User: The target is a bacterial MBL fold metallo-hydrolase.

Target sequence: MNGHPAHDNAVYEVFALRYATHDDRRSGENYLGEDPHDDVAMPLDFYVWVIRGMGRTVLVDTGFDAPTAARRKRRYLHSPVELLAELGIDAADVDDVIITHMHYDHAGNIRAFPAATLHIQDAEMAYCTGRCMCHEAIRKPFEARDVCAAIERLHAGRVRFADGDHEVAAGIHTRLIGGHTAGLQVVRVRTARGYVVLASDAAHYWDHIRSKRPFPIVFNVARMLDGHAAIEALADGPDHIIPGHDPAVRLRFPSWNGHPDIVALHAPPLHDTHTNAAASRTAASNPATASADVQLETGETQ

Starting binder: SLTEEQREYIISEIRLRVYVIYYELRYEDEPDEDFIESLLSKIEILVRALRYGNPDFEALLNSADDDDDD

A model of the two together, with the target as the first chain:
């Protein structure tokens, strides 16, 4: 059977939903070891992501709730459930949730999605239920109740495990990266602008990839650093890698319907540096021709 | 006048844009000047909202994003 046109043409909308922030964070808190930025402001945002299209809705991570935000001193802006409702998505109707990893800010609302099948890596479940959790430094970013929620879902027959690569649906794939946690996975999604990679905590900020430096909460440093290259290979370009906590995501992508905390990751970024690089190459080929070929001088989106 | 929540939001939005400008200047061989100018324009709107207590700053920010104002 040759590829059916509908199967080969699966494309999705992808939204980043900012539900919380740690906005007084500084760069010294974001790197293992030496701070490369000399103590600058470096805010940390909390997102969940939703993939929509082809008659399906897939949620990526669940965030945390307001009581957890208070205990952990995070500024809570909206619940993920409220943000989904803004998009017209009822939490009760979400059939699939991809859990990138089981930290509190990704697995903290599993119970809000009672119909969902969870998609988790074997290594992540083993990690968060295994002997590493005897160490407080390792278990600190987990909430035991979130792990218990995943175990309850497993015993209800609604957890699908992966070991490496997995196709959740046509055009939606998970890939085991590890590093940040033992079983952290990223999500690769086909969109109208190519494949977008939801990196989650494989890369907290774009700067971790560019600087080749790890985030300080890390299970295996070498795997985290190798994971940056793996993400780059999975994405169709640098504007297609979506970091897990970088607040610049809200400024680089168009807002959905003017909402300050919902952005469209399937849309072209607002300030595409690739366009500037292409324009530079064209202008450099012939100075006289380049003068005659000067287009609009500014500003109009092309 | 601004509520305390509105003031905190404005300061957070200024801080975010300062961070993005820093990042753009530190790592880009050819910084996107139009992007930086856009960020600075919005910082000015936010600072004026803070100074003058204007609660309608979100509308002003959204207008600044829209270049089509025939």
């Amino acid at each position: 059977m040759n590829g059916h046109p509908a199967h080969d043409n699966a494309v999705y909308e992808v939204f980043a939903l900012r539900y919380a922030t740690h906005d007084d964070r500084r760069s010294g808190e974001n790197y293992l070891g030496e701070d490369p930025h000399d103590d600058v402001a470096m805010p940390l945002d909390f997102y969940v992501w939703v993939i929509r299209g082809m008659g399906r809705t897939v949620l990526v991570d669940t965030g945390f709730d307001a009581p957890t935000a208070a205990r952990r001193k995070r500024r809570y802006l909206h619940s993920p459930v409220e943000l989904l409702a803004e998009l017209g998505i009822d939490a009760a109707d979400v059939d699939d949730v991809i859990i990138t990893h089981m930290h509190y800010d990704h697995a903290g609302n599993i119970r809000a999605f009672p119909a969902a099948t969870l998609h988790i890596q074997d290594a992540e479940m083993a990690y968060c239920t295994g002997r590493c959790m005897c160490h407080e430094a390792i278990r600190k970013p987990f909430e035991a109740r979130d792990v218990c929620a995943a175990i309850e879902r497993l015993h209800a027959g609604r957890v699908r495990f992966a070991d490496g690569d997995h196709e959740v649906a046509a055009g939606i794939h998970t890939r085991l990266i590890g590093g940040h946690t033992a079983g952290l996975q990223v999500v690769r999604v086909r969109t109208a602008r190519g494949y977008v990679v939801l990196a989650s905590d494989a890369a907290h900020y774009w700067d971790h990839i560019r600087s080749k430096r790890p985030f300080p909460i890390v299970f295996n440093v070498a795997r985290m650093l190798d994971g940056h290259a793996a993400i780059e290979a999975l994405a169709d370009g640098p504007d297609h890698i979506i970091p897990g906590h970088d607040p610049a995501v809200r400024l680089r992508f168009p807002s959905w319907n003017g909402h300050p905390d919902i952005v469209a990751l399937h849309a072209p970024p607002l300030h595409d540096t690739h366009t500037n690089a292409a324009a530079s190459r064209t202008a450099a080929s012939n100075p006289a021709t380049a003068s005659a070929d000067v287009q609009l001088e500014t500003g109009e989106t092309q | 006048s601004l509520t305390e929540e509105q003031r905190e939001y404005i300061i957070s939005e200024i801080r975010l844009r300062v961070y993005v400008i820093y990042y753009e200047l530190r790592y880009e061989d050819e910084p996107d000047e139009d992007f930086i100018e856009s960020l600075l324009s919005k910082i000015e709107i936010l600072v004026r909202a803070l100074r003058y207590g204007n609660p309608d700053f979100e509308a002003l920010l959204n207008s600044a994003d829209d270049d089509d104002d025939d």

All structures and binding outcomes here are computed predictions, not experimental measurements.

What does Glu8Asp/Tyr23Arg/Glu30Trp/Phe35Leu do to the binder? Tyr23 rests against target Asp207 and Arg210, and Phe35 against target Arg252 and His271. Glu8 grazes target Arg75, while Glu30 has no lasting contact.

Advisor: Predicted binding is about the same, so the starting design remains the running best. Arg23 forms a salt bridge with target Asp246 but sits near the target's positive Arg252, which may cancel the benefit. Leu35 and Asp8 keep their predecessors' contacts, and Trp30 finds no steady partner.

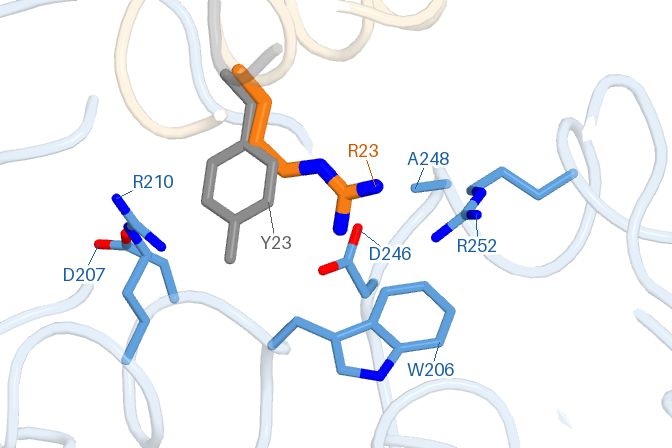
Binder Tyr23Arg, with the old side chain gray, the new one orange, and target residues including Asp207, Arg210, Asp246 and Arg252 blue. Dashes in these pictures mark polar contacts in a single prediction; the text counts only contacts that most of the models share.

User: What about Tyr9Asp? This tyrosine, in the binder's first helix, only brushes target Arg18 and Pro260.

Advisor: Predicted binding is stronger, and this variant becomes the running best. Asp9 makes a salt bridge with target Arg75, so the gain probably comes from trading a little-used ring for a charge pair. Nearby, binder Arg15 settles against target Asp23.

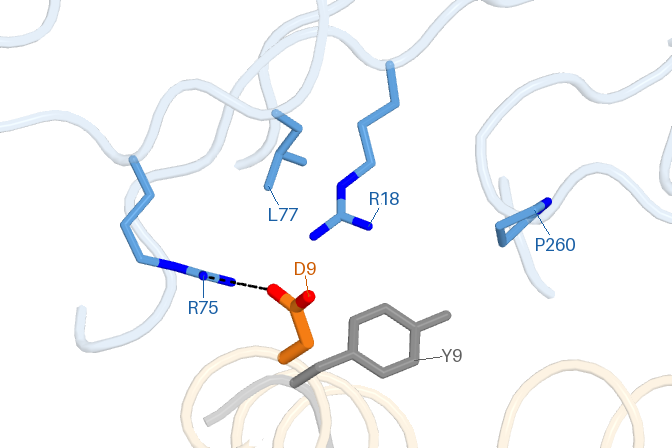
Binder Tyr9Asp with target Arg18, Arg75, Leu77 and Pro260.

User: How does Ser12Asp/Pro31Asn fare? Ser12, on the first helix, hydrogen-bonds to target Asp23. Pro31 lies in a loop without a stable contact.

Advisor: It gives weaker predicted binding and is dropped. Asp12 pairs with target Arg75 but puts negative charge beside target Asp23. The binder shifts, and its Arg15 loses contact with target Asp23 and Asp24. Repulsion is a plausible cause, though losing the loop proline could also matter.

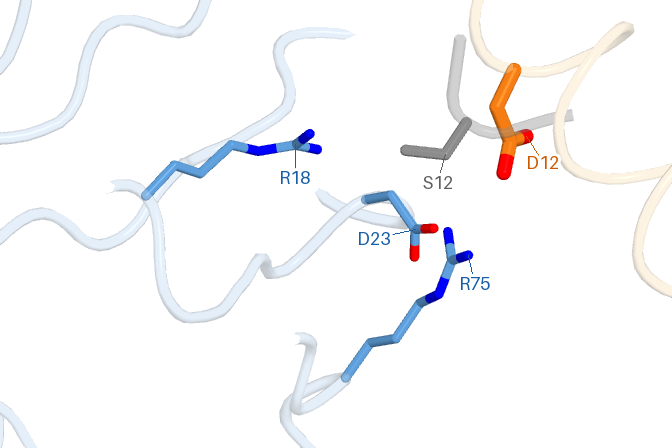
Binder Ser12Asp with target Arg18, Asp23 and Arg75.

User: And Asp9Tyr/Glu13Gln/Arg15Asn/Leu16Phe, all on the first helix? Asp9 and Glu13 form salt bridges with target Arg75 and Arg250, respectively. Arg15 touches target Asp23, Asp24, Ala41 and Pro43, and Leu16 meets target Pro247 and Leu251.

Advisor: Predicted binding is far weaker, so the running best stands. The binder cannot be placed reliably, leaving no new contacts to interpret. Removing charged partners while enlarging residue 16 may disrupt the helix's fit, but no single mutation can be blamed.

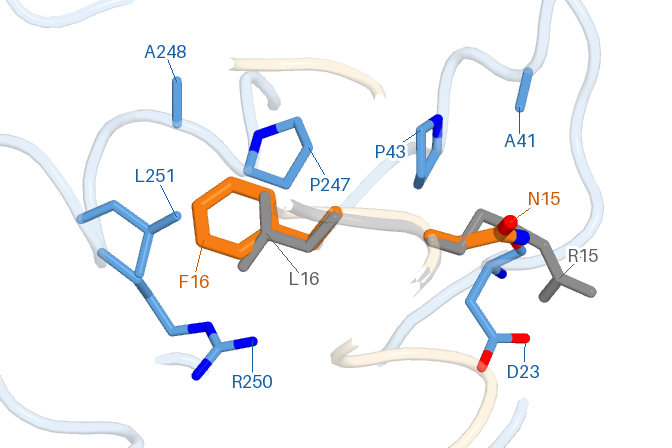
Binder Arg15Asn and Leu16Phe laid onto the earlier pose, with target residues including Asp23, Pro43, Pro247 and Leu251.

User: What happens with Ser12Pro/Leu16Asp? Ser12 has its hydrogen bond to target Asp23, and Leu16 its nonpolar contacts with target Pro247 and Leu251.

Advisor: There is little change in predicted binding, and neither mutation is kept. Pro12 leans on target Arg75, while Asp16 forms salt bridges with target Arg18 and Arg250. These gains may be offset by Asp16's closeness to target Asp45 and the loss of binder Asp9's salt bridge.

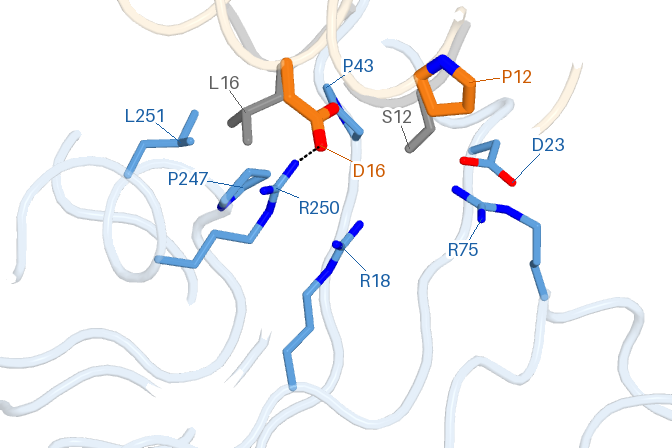
Binder Ser12Pro and Leu16Asp with target residues including Arg18, Asp23, Arg75 and Arg250.

User: Consider Arg15His/Arg17Val/Tyr19Asn/Phe35Thr. Arg15 hydrogen-bonds to the backbone of target Asp23, Arg17 touches target Leu251, and Phe35 touches target His271. Tyr19 lies against target Met42, Pro43 and Pro247 and hydrogen-bonds to target Asp246.

Advisor: This variant is discarded, with much weaker predicted binding and no dependable placement on the target. Asparagine could hardly cover the nonpolar patch beneath Tyr19's ring, which is one possible explanation, but the other mutations may contribute.

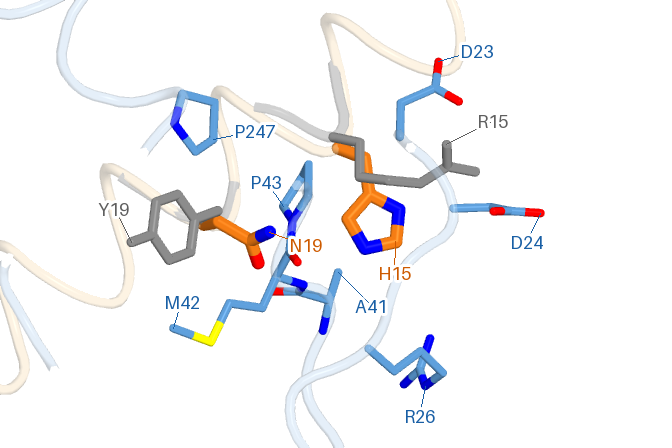
Binder Arg15His and Tyr19Asn laid onto the earlier pose, with target residues including Asp23, Met42, Pro43 and Pro247.

User: What does Arg15Leu do alone? Besides its backbone hydrogen bond, the arginine lies along target Asp23, Asp24, Ala41 and Pro43.

Advisor: Predicted binding holds roughly level, and the running best stays. Leu15 retains only the contact with target Asp23, while binder Glu8 and Ser12 gain hydrogen bonds to target Arg75 and Arg18, respectively. The arginine's wider contacts seem dispensable or easily replaced.

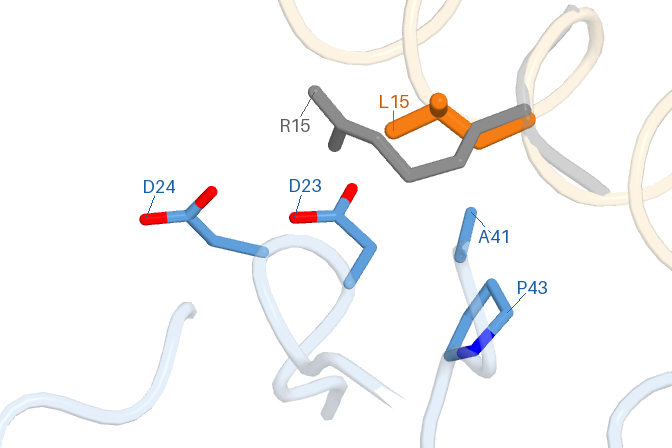
Binder Arg15Leu with target Asp23, Asp24, Ala41 and Pro43.

User: How about Arg17Met/Glu28Leu? Arg17 rests on target Leu251, and Glu28, in the loop, has no steady partner in the running best.

Advisor: Predicted binding weakens, so both are left behind. Met17 only skims target Leu251, as Leu28 does target His274 and Ala278. The binder moves, and its Arg15 leaves target Asp23 and Ala41. The shift may underlie the loss, but the contacts don't reveal which mutation drives it.

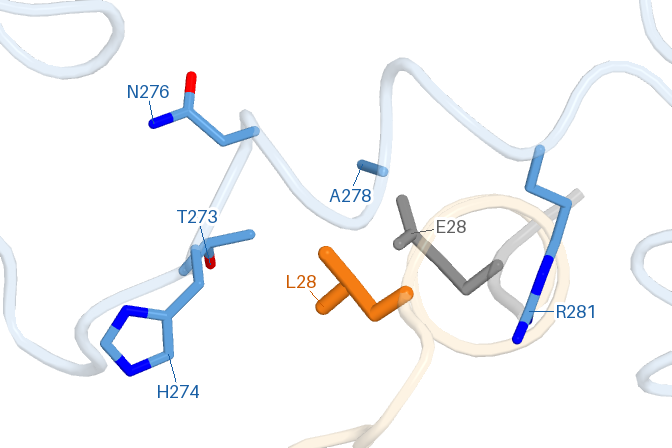
Binder Glu28Leu with target residues including His274, Ala278 and Arg281.

User: And Tyr22His/Asn62Gln? Tyr22, on the first helix, hydrogen-bonds to target His37 and sits against it and target Val40. Asn62, on the third helix, hydrogen-bonds to the backbone of target Gly258.

Advisor: The pair leaves predicted binding essentially unchanged and is not kept. His22 preserves the hydrogen bond and the contact with target Val40, suggesting that a smaller polar ring can serve here. Gln62 loses its predecessor's hydrogen bond.

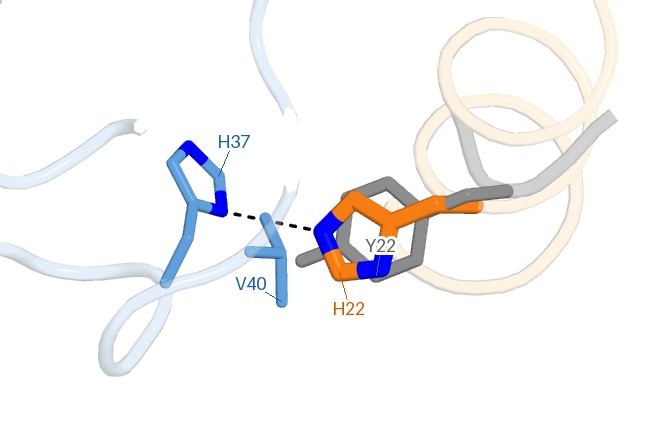
Binder Tyr22His with target His37 and Val40.

User: What comes of Leu16Ala/Asp70Gln? Leu16 sits against target Pro247 and Leu251, while Asp70, at the binder's tail, makes no lasting contact.

Advisor: Stronger predicted binding makes this the running best. Ala16 only lightly touches target Pro43, Pro247, Arg250 and Leu251, and Gln70 remains unengaged. Binder Tyr19 gains contact with target Tyr205, and binder Phe35 with target Arg252. A smaller residue 16 may let others settle closer, although its effect isn't separated from removing the tail charge.

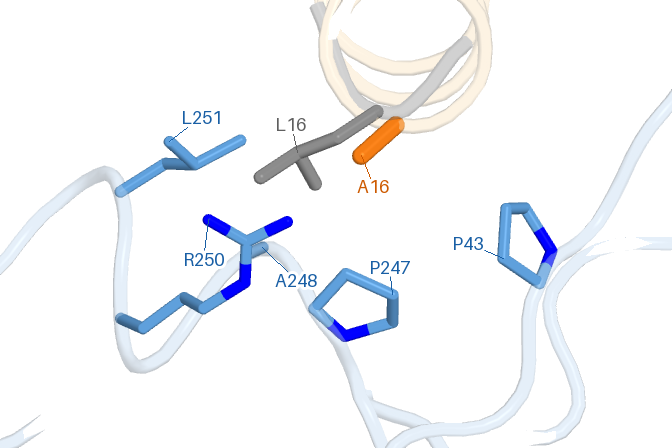
Binder Leu16Ala with target Pro43, Pro247, Ala248, Arg250 and Leu251.

User: Take Tyr27Lys/Asp32Asn/Asp34Gly/Phe35Leu. In the loop, Tyr27 contacts target His37 and Arg210, and Asp32 contacts target His271. On the second helix, Asp34 grazes target His271, and Phe35 meets target Leu251, Arg252 and His271.

Advisor: Predicted binding is stronger, and all four carry forward. The binder shifts, with Asn32 hydrogen-bonding to the backbone of target His271 and touching target Thr273. Leu35 keeps target Arg252 and His271, while Lys27 and Gly34 make only faint contact. Binder Ser12 gains a hydrogen bond to target Arg75 and binder Tyr23 reaches target Trp206, though binder Tyr19 lets go of target Asp246. The new hydrogen bonds may help, but credit belongs to the set.

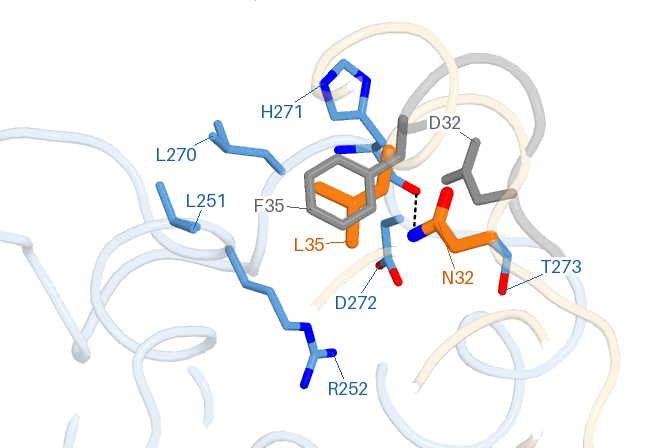
Binder Asp32Asn and Phe35Leu with target residues including Arg252, His271 and Thr273.

User: What about Arg17Trp/Gly34Ile/Glu58Lys/Asp68Met? Arg17 touches target Leu251, near target Arg250. Gly34 and Asp68 brush target His271, and Glu58 brushes target Pro260.

Advisor: Here predicted binding is far weaker, and the running best is retained. Trp17 rests on target Leu251 and Ile34 on target His271, while Lys58 and Met68 offer little or no contact. The binder shifts, separating its Ser12, Leu35 and Ser38 from target Arg75, Arg252 and His271, respectively. Added bulk may push it out of place, though the individual effects are unresolved.

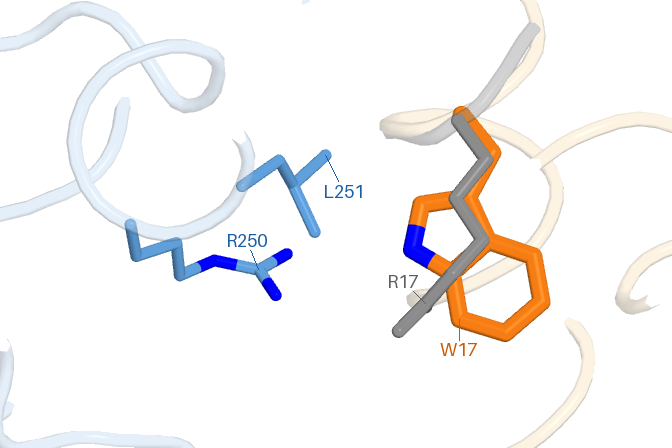
Binder Arg17Trp with target Arg250 and Leu251.

User: How does Glu8Arg/Asp69Gln compare? Glu8 has glancing contact with target Asp23 and Arg75, and Asp69, on the third helix, has no steady partner.

Advisor: Predicted binding is similar, so neither is adopted. Arg8 forms a salt bridge with target Asp23 but also lies against target Arg75, so attraction and repulsion probably balance. Gln69 just reaches target Leu270.

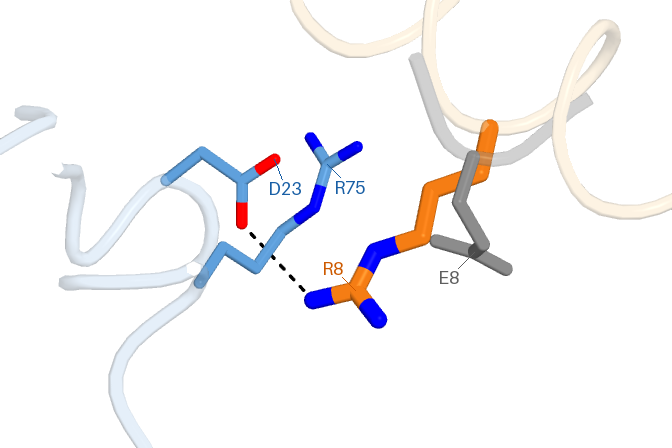
Binder Glu8Arg with target Asp23 and Arg75.

User: And Arg15Lys? In the running best, Arg15 leans on target Asp24.

Advisor: It makes no clear difference to predicted binding, and arginine stays. Lys15 hydrogen-bonds to the backbone of target Asp23 instead. Together with the leucine variant, this suggests a tolerant position.

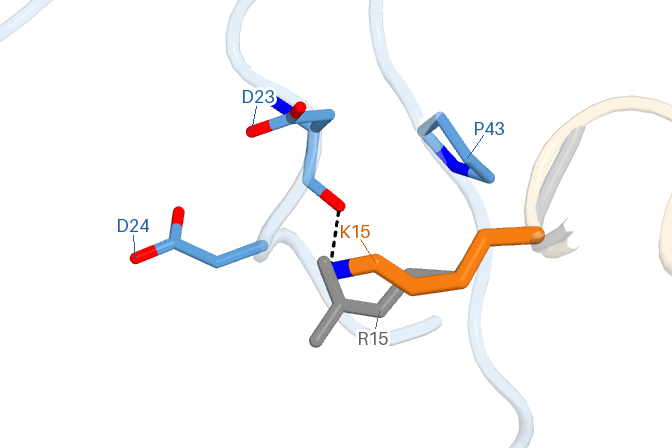
Binder Arg15Lys with target Asp23, Asp24 and Pro43.

User: What about Ser12Gly/Arg15Lys? Ser12 hydrogen-bonds to target Asp23 and Arg75, and Arg15 touches target Asp24.

Advisor: Predicted binding again stays about level, leaving the running best in place. Gly12 loses the hydrogen bonds, while Lys15 forms a salt bridge with target Asp24 and touches target Ala41. Binder Ala16 also settles onto target Pro247. These gains may compensate, or the serine's bonds may be worth little.

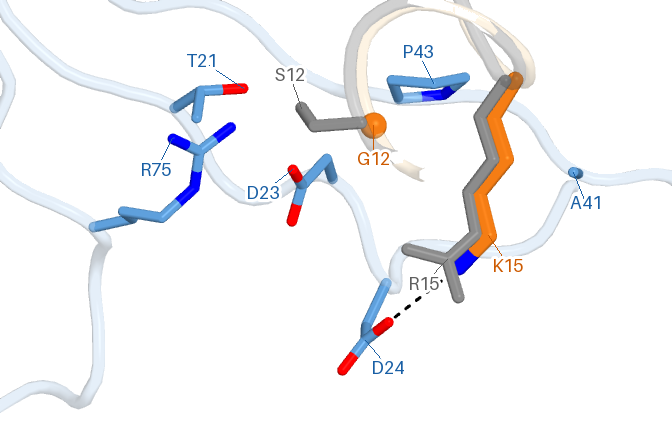
Binder Ser12Gly and Arg15Lys with target residues including Asp23, Asp24, Ala41 and Arg75.

User: Which design is best overall, and what does this target want?

Advisor: The best carries Tyr9Asp/Leu16Ala/Tyr27Lys/Asp32Asn/Asp34Gly/Phe35Leu/Asp70Gln. Its predicted binding is far stronger than the starting design's, and its interface is modelled with confidence.

Final binder: SLTEEQREDIISEIRARVYVIYYELRKEDEPNEGLIESLLSKIEILVRALRYGNPDFEALLNSADDDDDQ

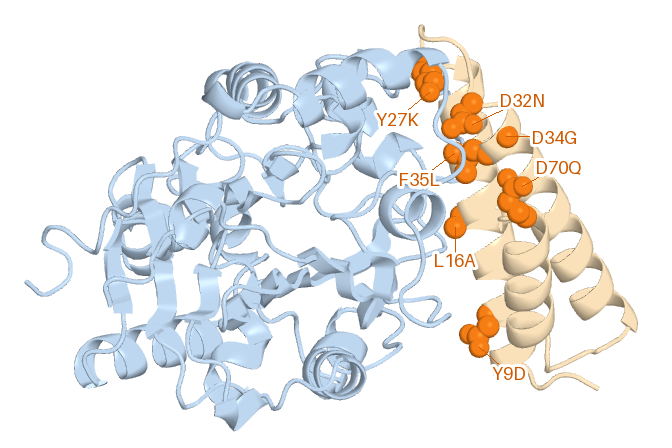
The final complex, with the target pale blue, the binder pale orange, and side chains that differ from the start as orange spheres.

The predictions favor a first helix with acidic residues at 9 and 13, the former facing target Arg75 and the latter target Arg18 and Arg250. Tyr9Asp is the only gain traced to a single mutation. Further along, they favor rings: Tyr19 over target Met42, Pro43, Tyr205 and Pro247, a hydrogen-bonding ring at 22 beside target His37, and Tyr23 against target Trp206 and Asp207.

Small nonpolar residues suit binder positions 16 and 20, near target Pro247 and Ala248. Binder Asn32, Leu35 and Ser38 gather around target His271, supplying a backbone hydrogen bond and close packing. Support for Ala16, Asn32 and Leu35 comes from combined mutations, while position 15 accepts arginine, lysine or leucine.

The variants with weaker predicted binding, all carrying several mutations, suggest avoiding an acid at binder position 12, large side chains at 16, 17 and 34, and the removal of the acidic pair or Tyr19's ring. New salt bridges bring no evident predicted gain where the same side chain also meets a like charge.